Q: The target is the UPF0235 protein EPN97_10845 from Alphaproteobacteria, with this sequence: MPFKIHKQGVTVNVRLTPGARHDGIAGVVDAGDGKKALKISVRSPPEDGKANKELLALLAQEWGLPKSAFSLLSGDTNRQKVVLVAGDGQALFAQLAAWSASLD

The starting nanobody is: QVQLVESGGGSVQAGGSLRLSCAASGVTVSEVDMGWFRQAPGKQREFVAAIDGEDGSTYYADSVKGRFTITRDNAKNTMYLQMDSLKPEDTAVYYCNALVPRTSGRLKSYWGQGTQVTVSS

Modelled complex:
Amino acid sequence: MPFKIHKQGVTVNVRLTPGARHDGIAGVVDAGDGKKALKISVRSPPEDGKANKELLALLAQEWGLPKSAFSLLSGDTNRQKVVLVAGDGQALFAQLAAWSASLD
Amino acid sequence: QVQLVESGGGSVQAGGSLRLSCAASGVTVSEVDMGWFRQAPGKQREFVAAIDGEDGSTYYADSVKGRFTITRDNAKNTMYLQMDSLKPEDTAVYYCNALVPRTSGRLKSYWGQGTQVTVSS
């Protein structure tokens, strides 16, 4: 799964495509070495953290969570990113696991 | 063709135990992420338990942690859910799930048809 329980909440593995024609979540993909990631496209360009800001806003809106819960743990300049969702890790994992299982 | 078949559901009194099985074909249970979900009438499907295909790490919903145990038997290509200390709130149709790689590099969820678990007080 692209999610793991973290002491501060849940981590999310993301494969980001910046500068896309359309924003959206394309599903779960193989990110190499057996790891899974959410494949996500954003319209914003990668420069000056614009794509990263749009990524966090898109996830906050998709999951109905406050933007302040979202931060980037790694991959600031890399397509392969790790996002932290702050909160109750067990509850968040269950929410996101159920949400991702509904993706086509 | 990936196929998942649940079995082991039934009716039990509160405090009882059941063991669900998910027999897989067309996929190797030790190579993919697998899990159990449940859906009660009039509710959305909810996460119950999962096992990571890469490292075997297990995850549980808070409502079942300490009562349910997810395992797999690679020789039988089967995943299990041992359910102990069952409560009426555990009444649902239980579905097994596998997240399976496709040729496009994307993964797809596959589902069994479900098995009914009924817990009476």

A: The structures and binding effects described here, however believable, are computed rather than measured.

Q: Numbering each chain sequentially, what does P101G in the binder's CDR3 do?

A: It gives a predicted gain, and this mutant becomes the reference, the design on which further substitutions are made and judged. Neither proline nor glycine keeps a steady contact with the target, so the contacts do not explain the result. Glycine allows backbone angles that proline forbids, which may help the loop settle.

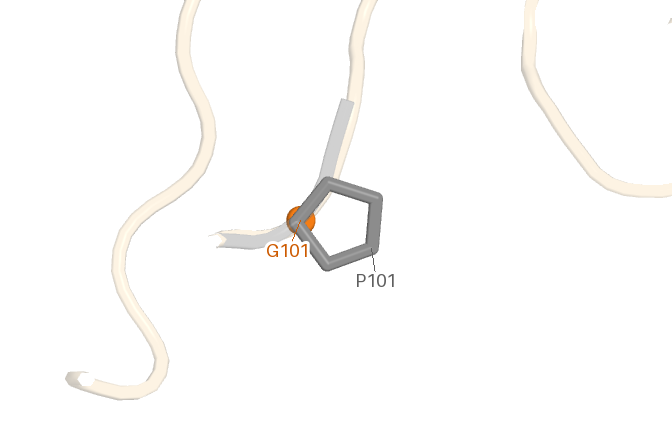
P101G, with the old residue gray and the new one orange; target residues, blue in close-ups, are too distant to appear here. Only one of the repeated predictions is pictured each time, with dashes for its possible hydrogen bonds; the discussion ignores those that don't recur across predictions.

Q: What about Y59F, in CDR2?

A: The predicted loss is large. Binder Tyr59 rests against target Ile5 and Phe93, whereas the mutant cannot be placed on the target with confidence. Phenylalanine keeps the ring and lacks only the hydroxyl, so that group seems to matter, although these hydrophobic contacts do not show why.

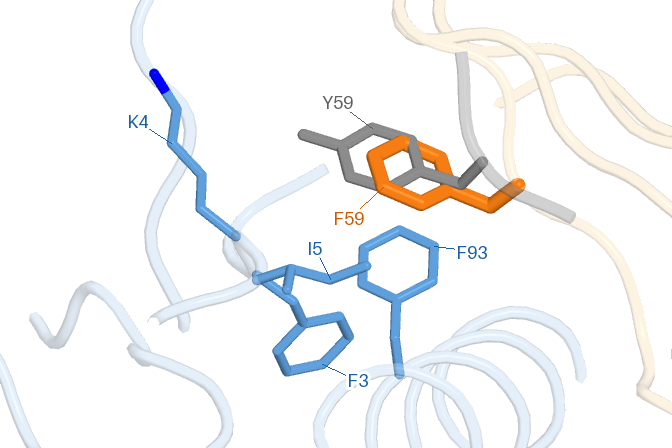
Y59F beside target Phe3, Lys4, Ile5 and Phe93.

Q: How does D52E, in the same loop, fare?

A: It brings a predicted loss. Binder Asp52 only grazes target Met1, and the longer glutamate reaches target Lys4 to form a salt bridge. Meanwhile, binder Asp55 loses its own bridge to that lysine, and binder Asp33 stops packing against target Met1. The new pairing probably displaces a more useful arrangement.

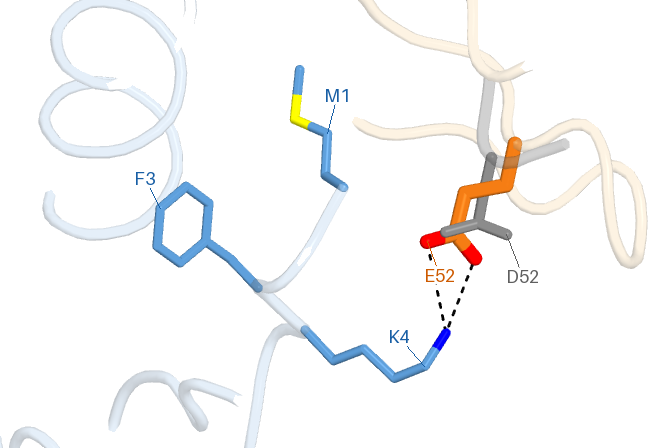
D52E with target Met1, Phe3 and Lys4.

Q: And E54D, also in CDR2?

A: A loss is predicted. Binder Glu54 forms a salt bridge with target Lys35, while aspartate lies against target Gly34 instead. The charge is the same, but a side chain one carbon shorter apparently cannot reach the lysine.

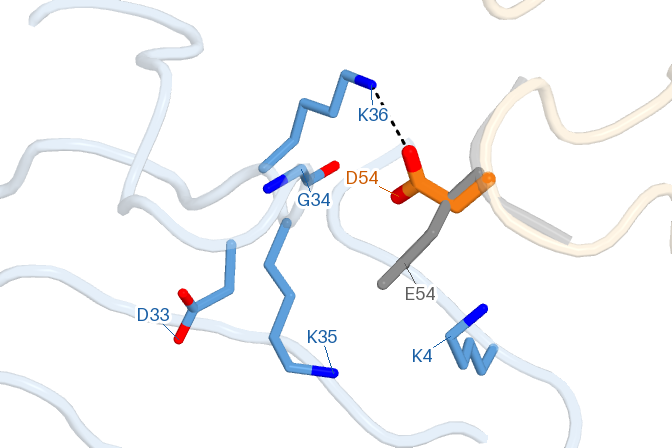
E54D near target Lys4, Asp33, Gly34, Lys35 and Lys36.

Q: What happens with L107D in CDR3?

A: This mutant shows a large predicted loss. Binder Leu107 makes a backbone hydrogen bond with target Val28 and nestles among target Val28, Val29, Asp30 and Lys36. With aspartate, no reliable binding mode emerges. It likely gives up the nonpolar packing on the valines while bringing a negative charge near target Asp30.

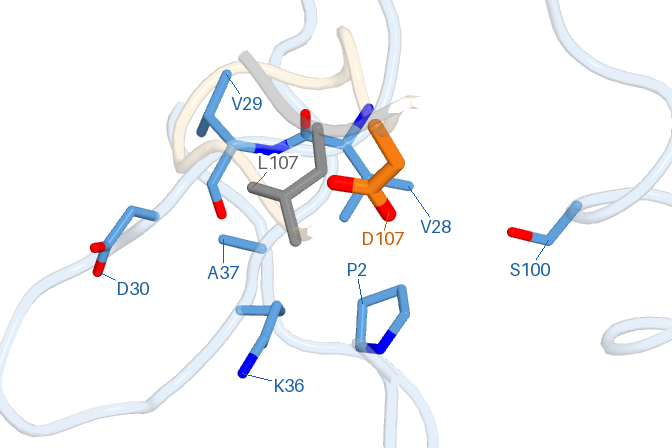
L107D laid onto the reference pose, with target Val28, Val29, Asp30 and Lys36 among the residues drawn.

Q: What do Y59S in CDR2 and R106Y in CDR3 do together?

A: They produce a large predicted loss, and the binder's placement becomes uncertain. Serine removes the ring that meets target Ile5 and Phe93, while tyrosine replaces an arginine that hydrogen-bonds to the backbone of target Ala26. Either could be harmful, and the pair does not separate their effects.

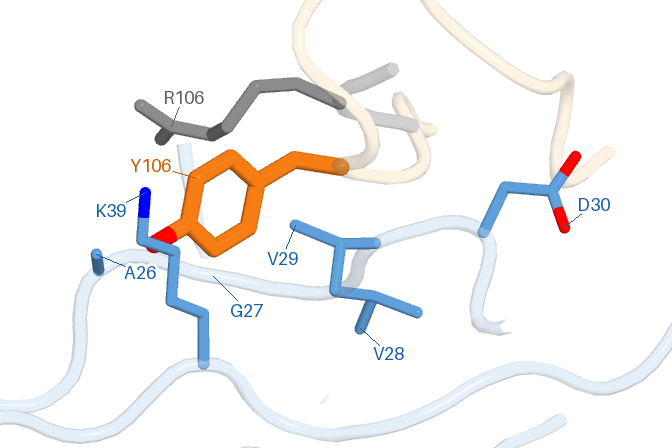
R106Y laid onto the reference pose, beside target Ala26 through Asp30 and Lys39.

Q: How about D55Y in CDR2?

A: The result is a large predicted loss. In the reference, binder Asp55 forms a salt bridge with target Lys4. Tyrosine is bulky and neutral, so it cannot supply that charge pairing, which may be why the mutant finds no dependable position on the target.

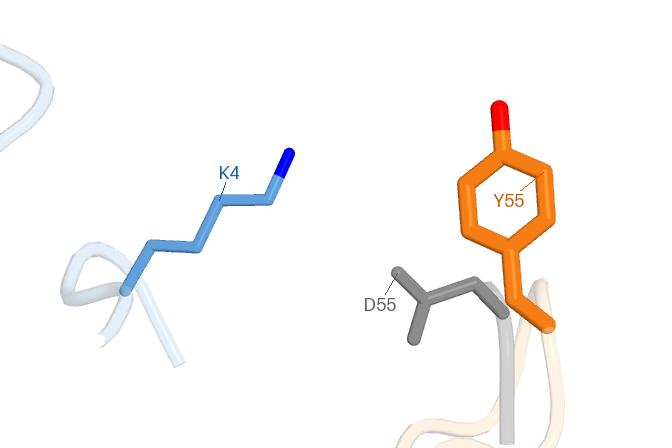
D55Y next to target Lys4.

Q: What does Y59R do?

A: It causes a large predicted loss, with no trustworthy model of the complex. A flexible, charged arginine is plausibly a poor partner for target Ile5 and Phe93, where the tyrosine ring sits. Since phenylalanine also fares badly, the preference seems to be for tyrosine in particular.

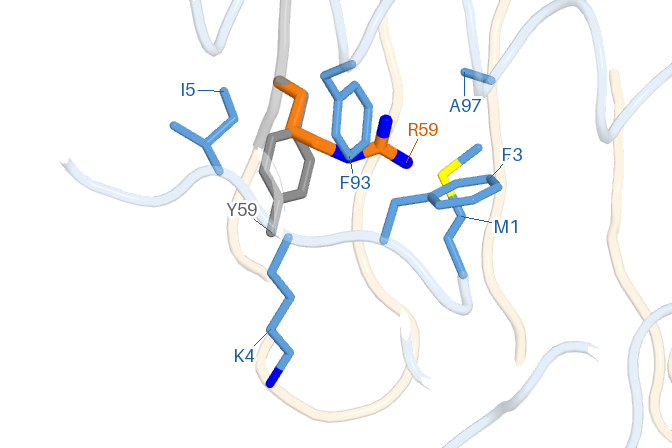
Y59R superimposed on the reference pose, near target Met1, Ile5, Phe93 and Ala97.

Q: And L99F, in CDR3?

A: That is a predicted loss. Binder Leu99 just brushes target Val28, and phenylalanine packs against it more fully, so the contacts alone do not account for the outcome. The rigid ring might disturb the surrounding loop; added contact need not mean a better fit.

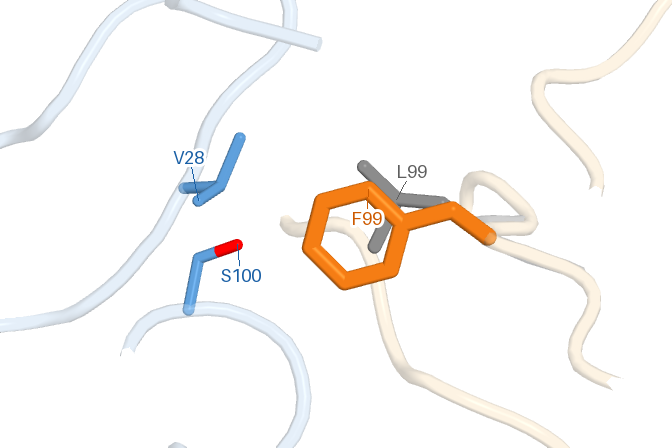
L99F with target Val28 and Ser100.

Q: What comes of combining L107Y and K108R in CDR3?

A: The pair yields a predicted gain and joins P101G in the reference. Binder Tyr107 keeps leucine's backbone bond to target Val28 and its packing on target Val28, Val29, Asp30 and Lys36, and adds a hydrogen bond to that aspartate. Binder Lys108 skims target Asp104, while arginine has no consistent partner.

Elsewhere, target Lys36 gains a salt bridge with binder Asp33 and packing from binder Leu99. These additions may help, but neither substitution can take the credit alone.

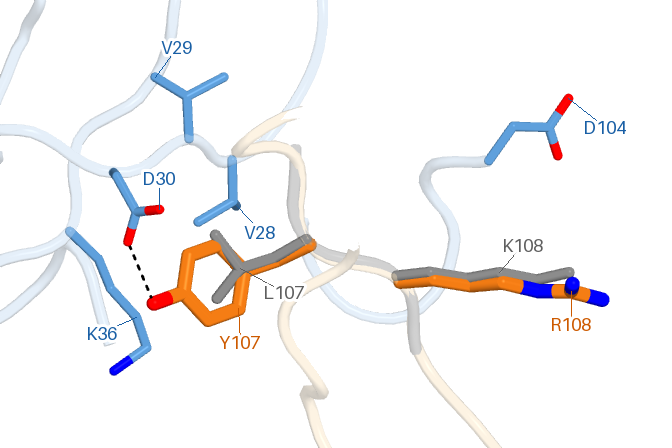
L107Y and K108R with target Val28, Val29, Asp30, Lys36 and Asp104.

Q: On that reference, what is the effect of D55L?

A: A large loss is predicted. The salt bridge from binder Asp55 to target Lys4 disappears, and leucine finds no lasting contact in its place. Both an aromatic and an aliphatic replacement do badly, which suggests that the negative charge matters here.

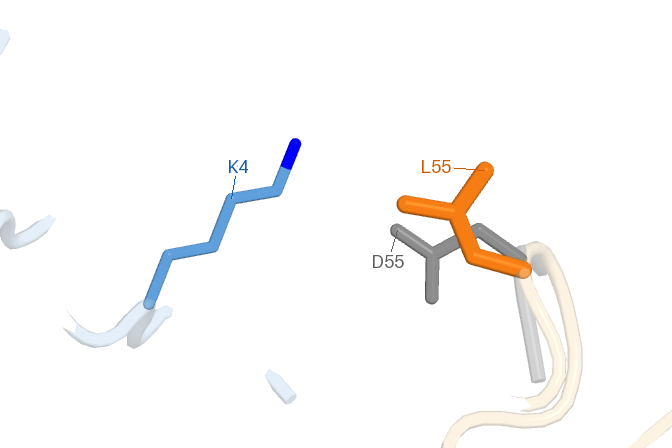
D55L alongside target Lys4.

Q: How does Y107W compare?

A: It comes out as a predicted loss. Tryptophan retains the backbone bond to target Val28, a hydrogen bond to target Asp30, and packing on target Val28, Val29 and Lys36. It no longer packs against the aspartate, however, so the larger ring system may fit this surface less closely.

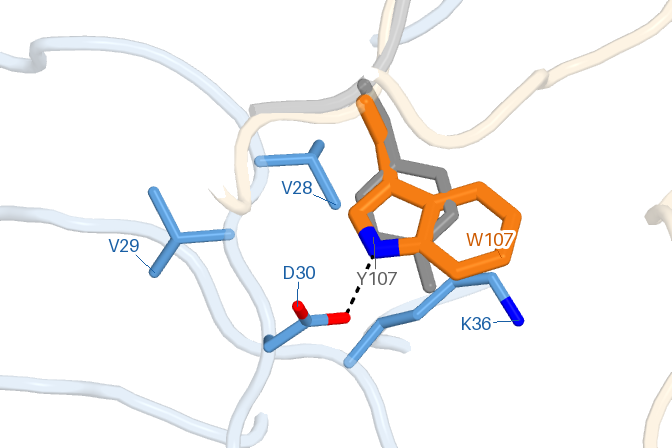
Y107W against target Val28, Val29, Asp30 and Lys36.

Q: What about E54I in CDR2 with G105F in CDR3?

A: Together they give a large predicted loss and no convincing bound structure. In this reference, binder Glu54 only lightly touches target Asp33, Gly34 and Lys35, while binder Gly105 shares a backbone hydrogen bond with target Asp30. Phenylalanine could crowd that close approach, and isoleucine removes a charge near the lysine, but the cause cannot be assigned to either.

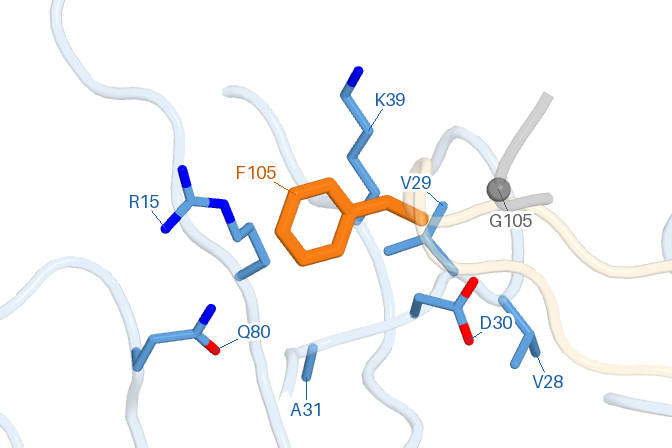
G105F laid onto the reference pose, with target residues including Arg15, Asp30, Lys39 and Gln80.

Q: What does S109N, in CDR3, do?

A: It delivers a predicted gain and is carried into the reference. Binder Ser109 hardly reaches target Ala101. Asparagine packs against that alanine and hydrogen-bonds to the backbone of target Ser100 and Leu103, where a helix gives way to a loop. Helix ends often expose unpaired backbone groups, and the amide seems to have the reach to engage them.

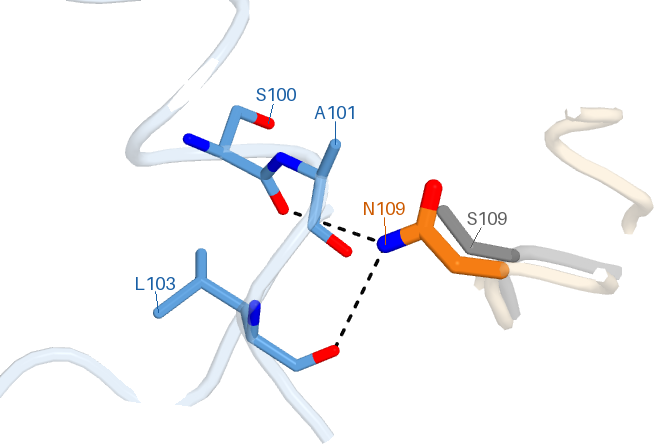
S109N with target Ser100, Ala101 and Leu103.

Q: And N109L at the same position?

A: Here the predicted loss is large, and the mutant has no well-defined placement. Leucine is close to asparagine in size, but its side chain cannot hydrogen-bond to the backbone of target Ser100 or Leu103. That points to the polar amide as the useful feature.

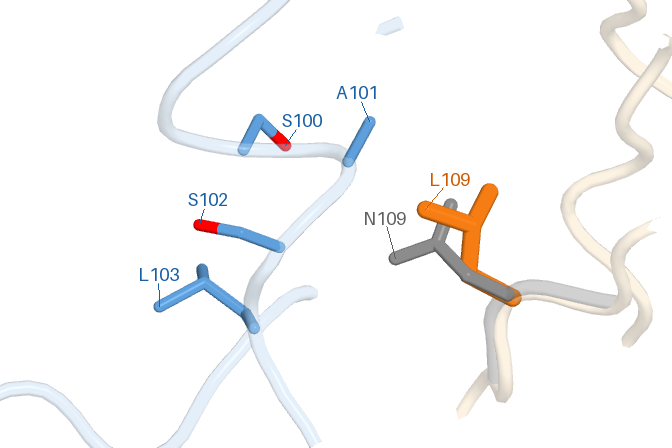
N109L overlaid on the reference pose, beside target Ser100 through Leu103.

Q: What happens with Y107L, which restores the starting residue?

A: Predicted binding is essentially unchanged, and the reference keeps tyrosine. Leucine preserves the backbone bond and the packing, but drops the hydrogen bond to target Asp30. Target Lys36 also loses its contacts with binder Asp33 and Leu99. These extras therefore look dispensable, at least with binder Arg108 and Asn109 present, which cautions against crediting tyrosine for the earlier paired gain.

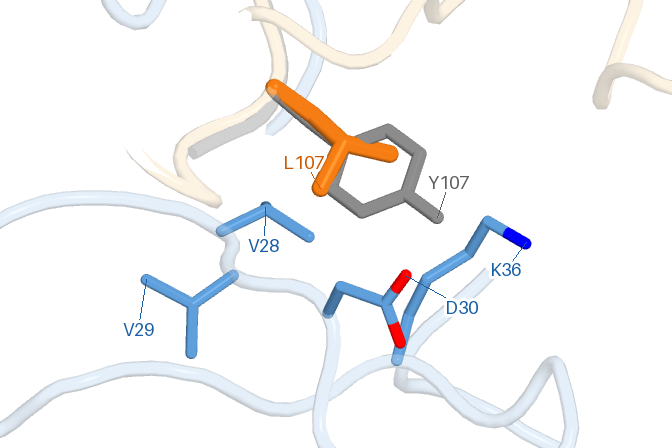
Y107L among target Val28, Val29, Asp30 and Lys36.

Q: How does G105N fare?

A: It is predicted to be about neutral, so glycine stays. Asparagine maintains the backbone hydrogen bond with target Asp30 and adds packing against it, without evident benefit. The position can apparently accept a modest side chain while the backbone pairing survives.

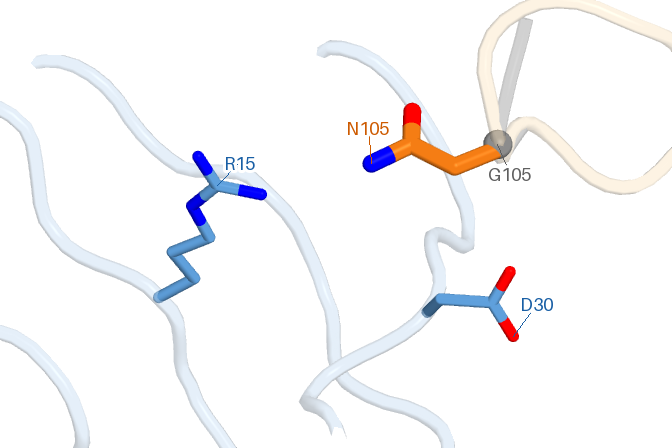
G105N near target Arg15 and Asp30.

Q: What about N109Y?

A: It leads to a large predicted loss, leaving the bound arrangement unresolved. Tyrosine can form hydrogen bonds, but its hydroxyl sits at the far end of a bulky ring, probably out of position for the backbone of target Ser100 and Leu103. Taken with serine and leucine, this suggests that both polarity and length matter.

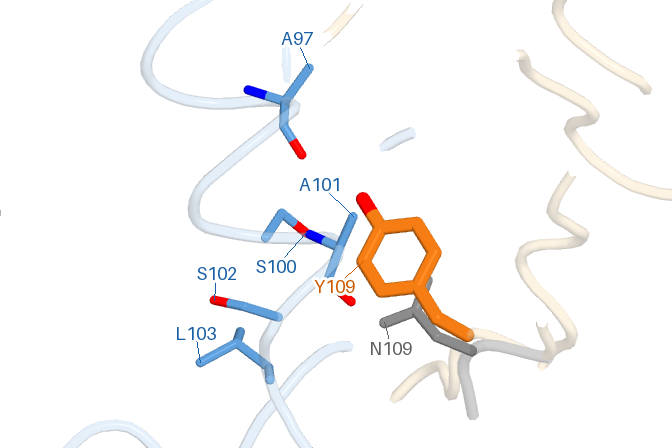
N109Y placed on the reference pose, with target Ala97 and Ser100 through Leu103.

Q: Which design comes out best overall?

A: The one carrying P101G, L107Y, K108R and S109N, which shows a large predicted gain over the start and a confidently modelled interface. Its sequence is: QVQLVESGGGSVQAGGSLRLSCAASGVTVSEVDMGWFRQAPGKQREFVAAIDGEDGSTYYADSVKGRFTITRDNAKNTMYLQMDSLKPEDTAVYYCNALVGRTSGRYRNYWGQGTQVTVSS

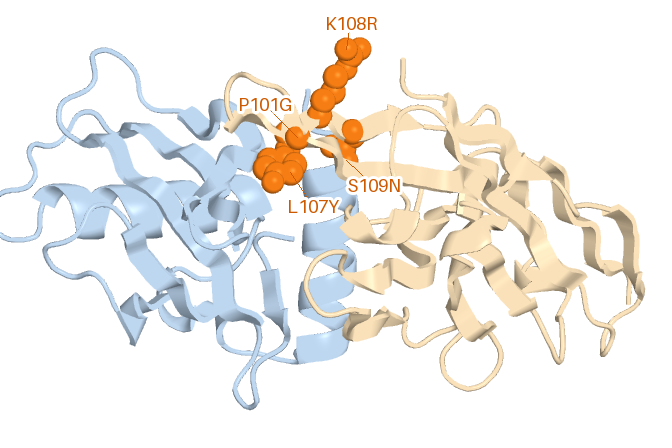
The whole final complex, with the target pale blue, the binder pale orange and the side chains that differ from the start as orange spheres.

Q: What does this target want from a binder?

A: The predictions favor aromatic cover for its helix, backbone pairing with its strand, and precisely sized polar groups nearby. Binder framework residues Phe37, Phe47 and Trp111, none of them varied, cover the target's helical face from Phe93 to Ala101. Binder position 59 meets target Met1, Ile5 and Phe93, and favors tyrosine even over phenylalanine.

In CDR3, binder positions 105 and 107 pair with the backbone of target Asp30 and Val28, while binder Arg106 bonds to the backbone of target Ala26. Glycine or asparagine suits 105, and tyrosine or leucine suits 107, where tryptophan does worse and aspartate far worse. Binder position 109 favors asparagine for the end of the target's helix, with leucine and tyrosine strongly disfavored. The loop also does better with glycine than proline at 101, and with leucine than phenylalanine at 99.

Binder Asp33 and Asp52 hold target Met1, and the predictions favor leaving the CDR2 acids as they are. That means avoiding a longer acid at 52, a shorter one at 54 or a hydrophobic residue at 55, although the bridge from Asp55 to target Lys4 seen in earlier references is not among the final design's contacts.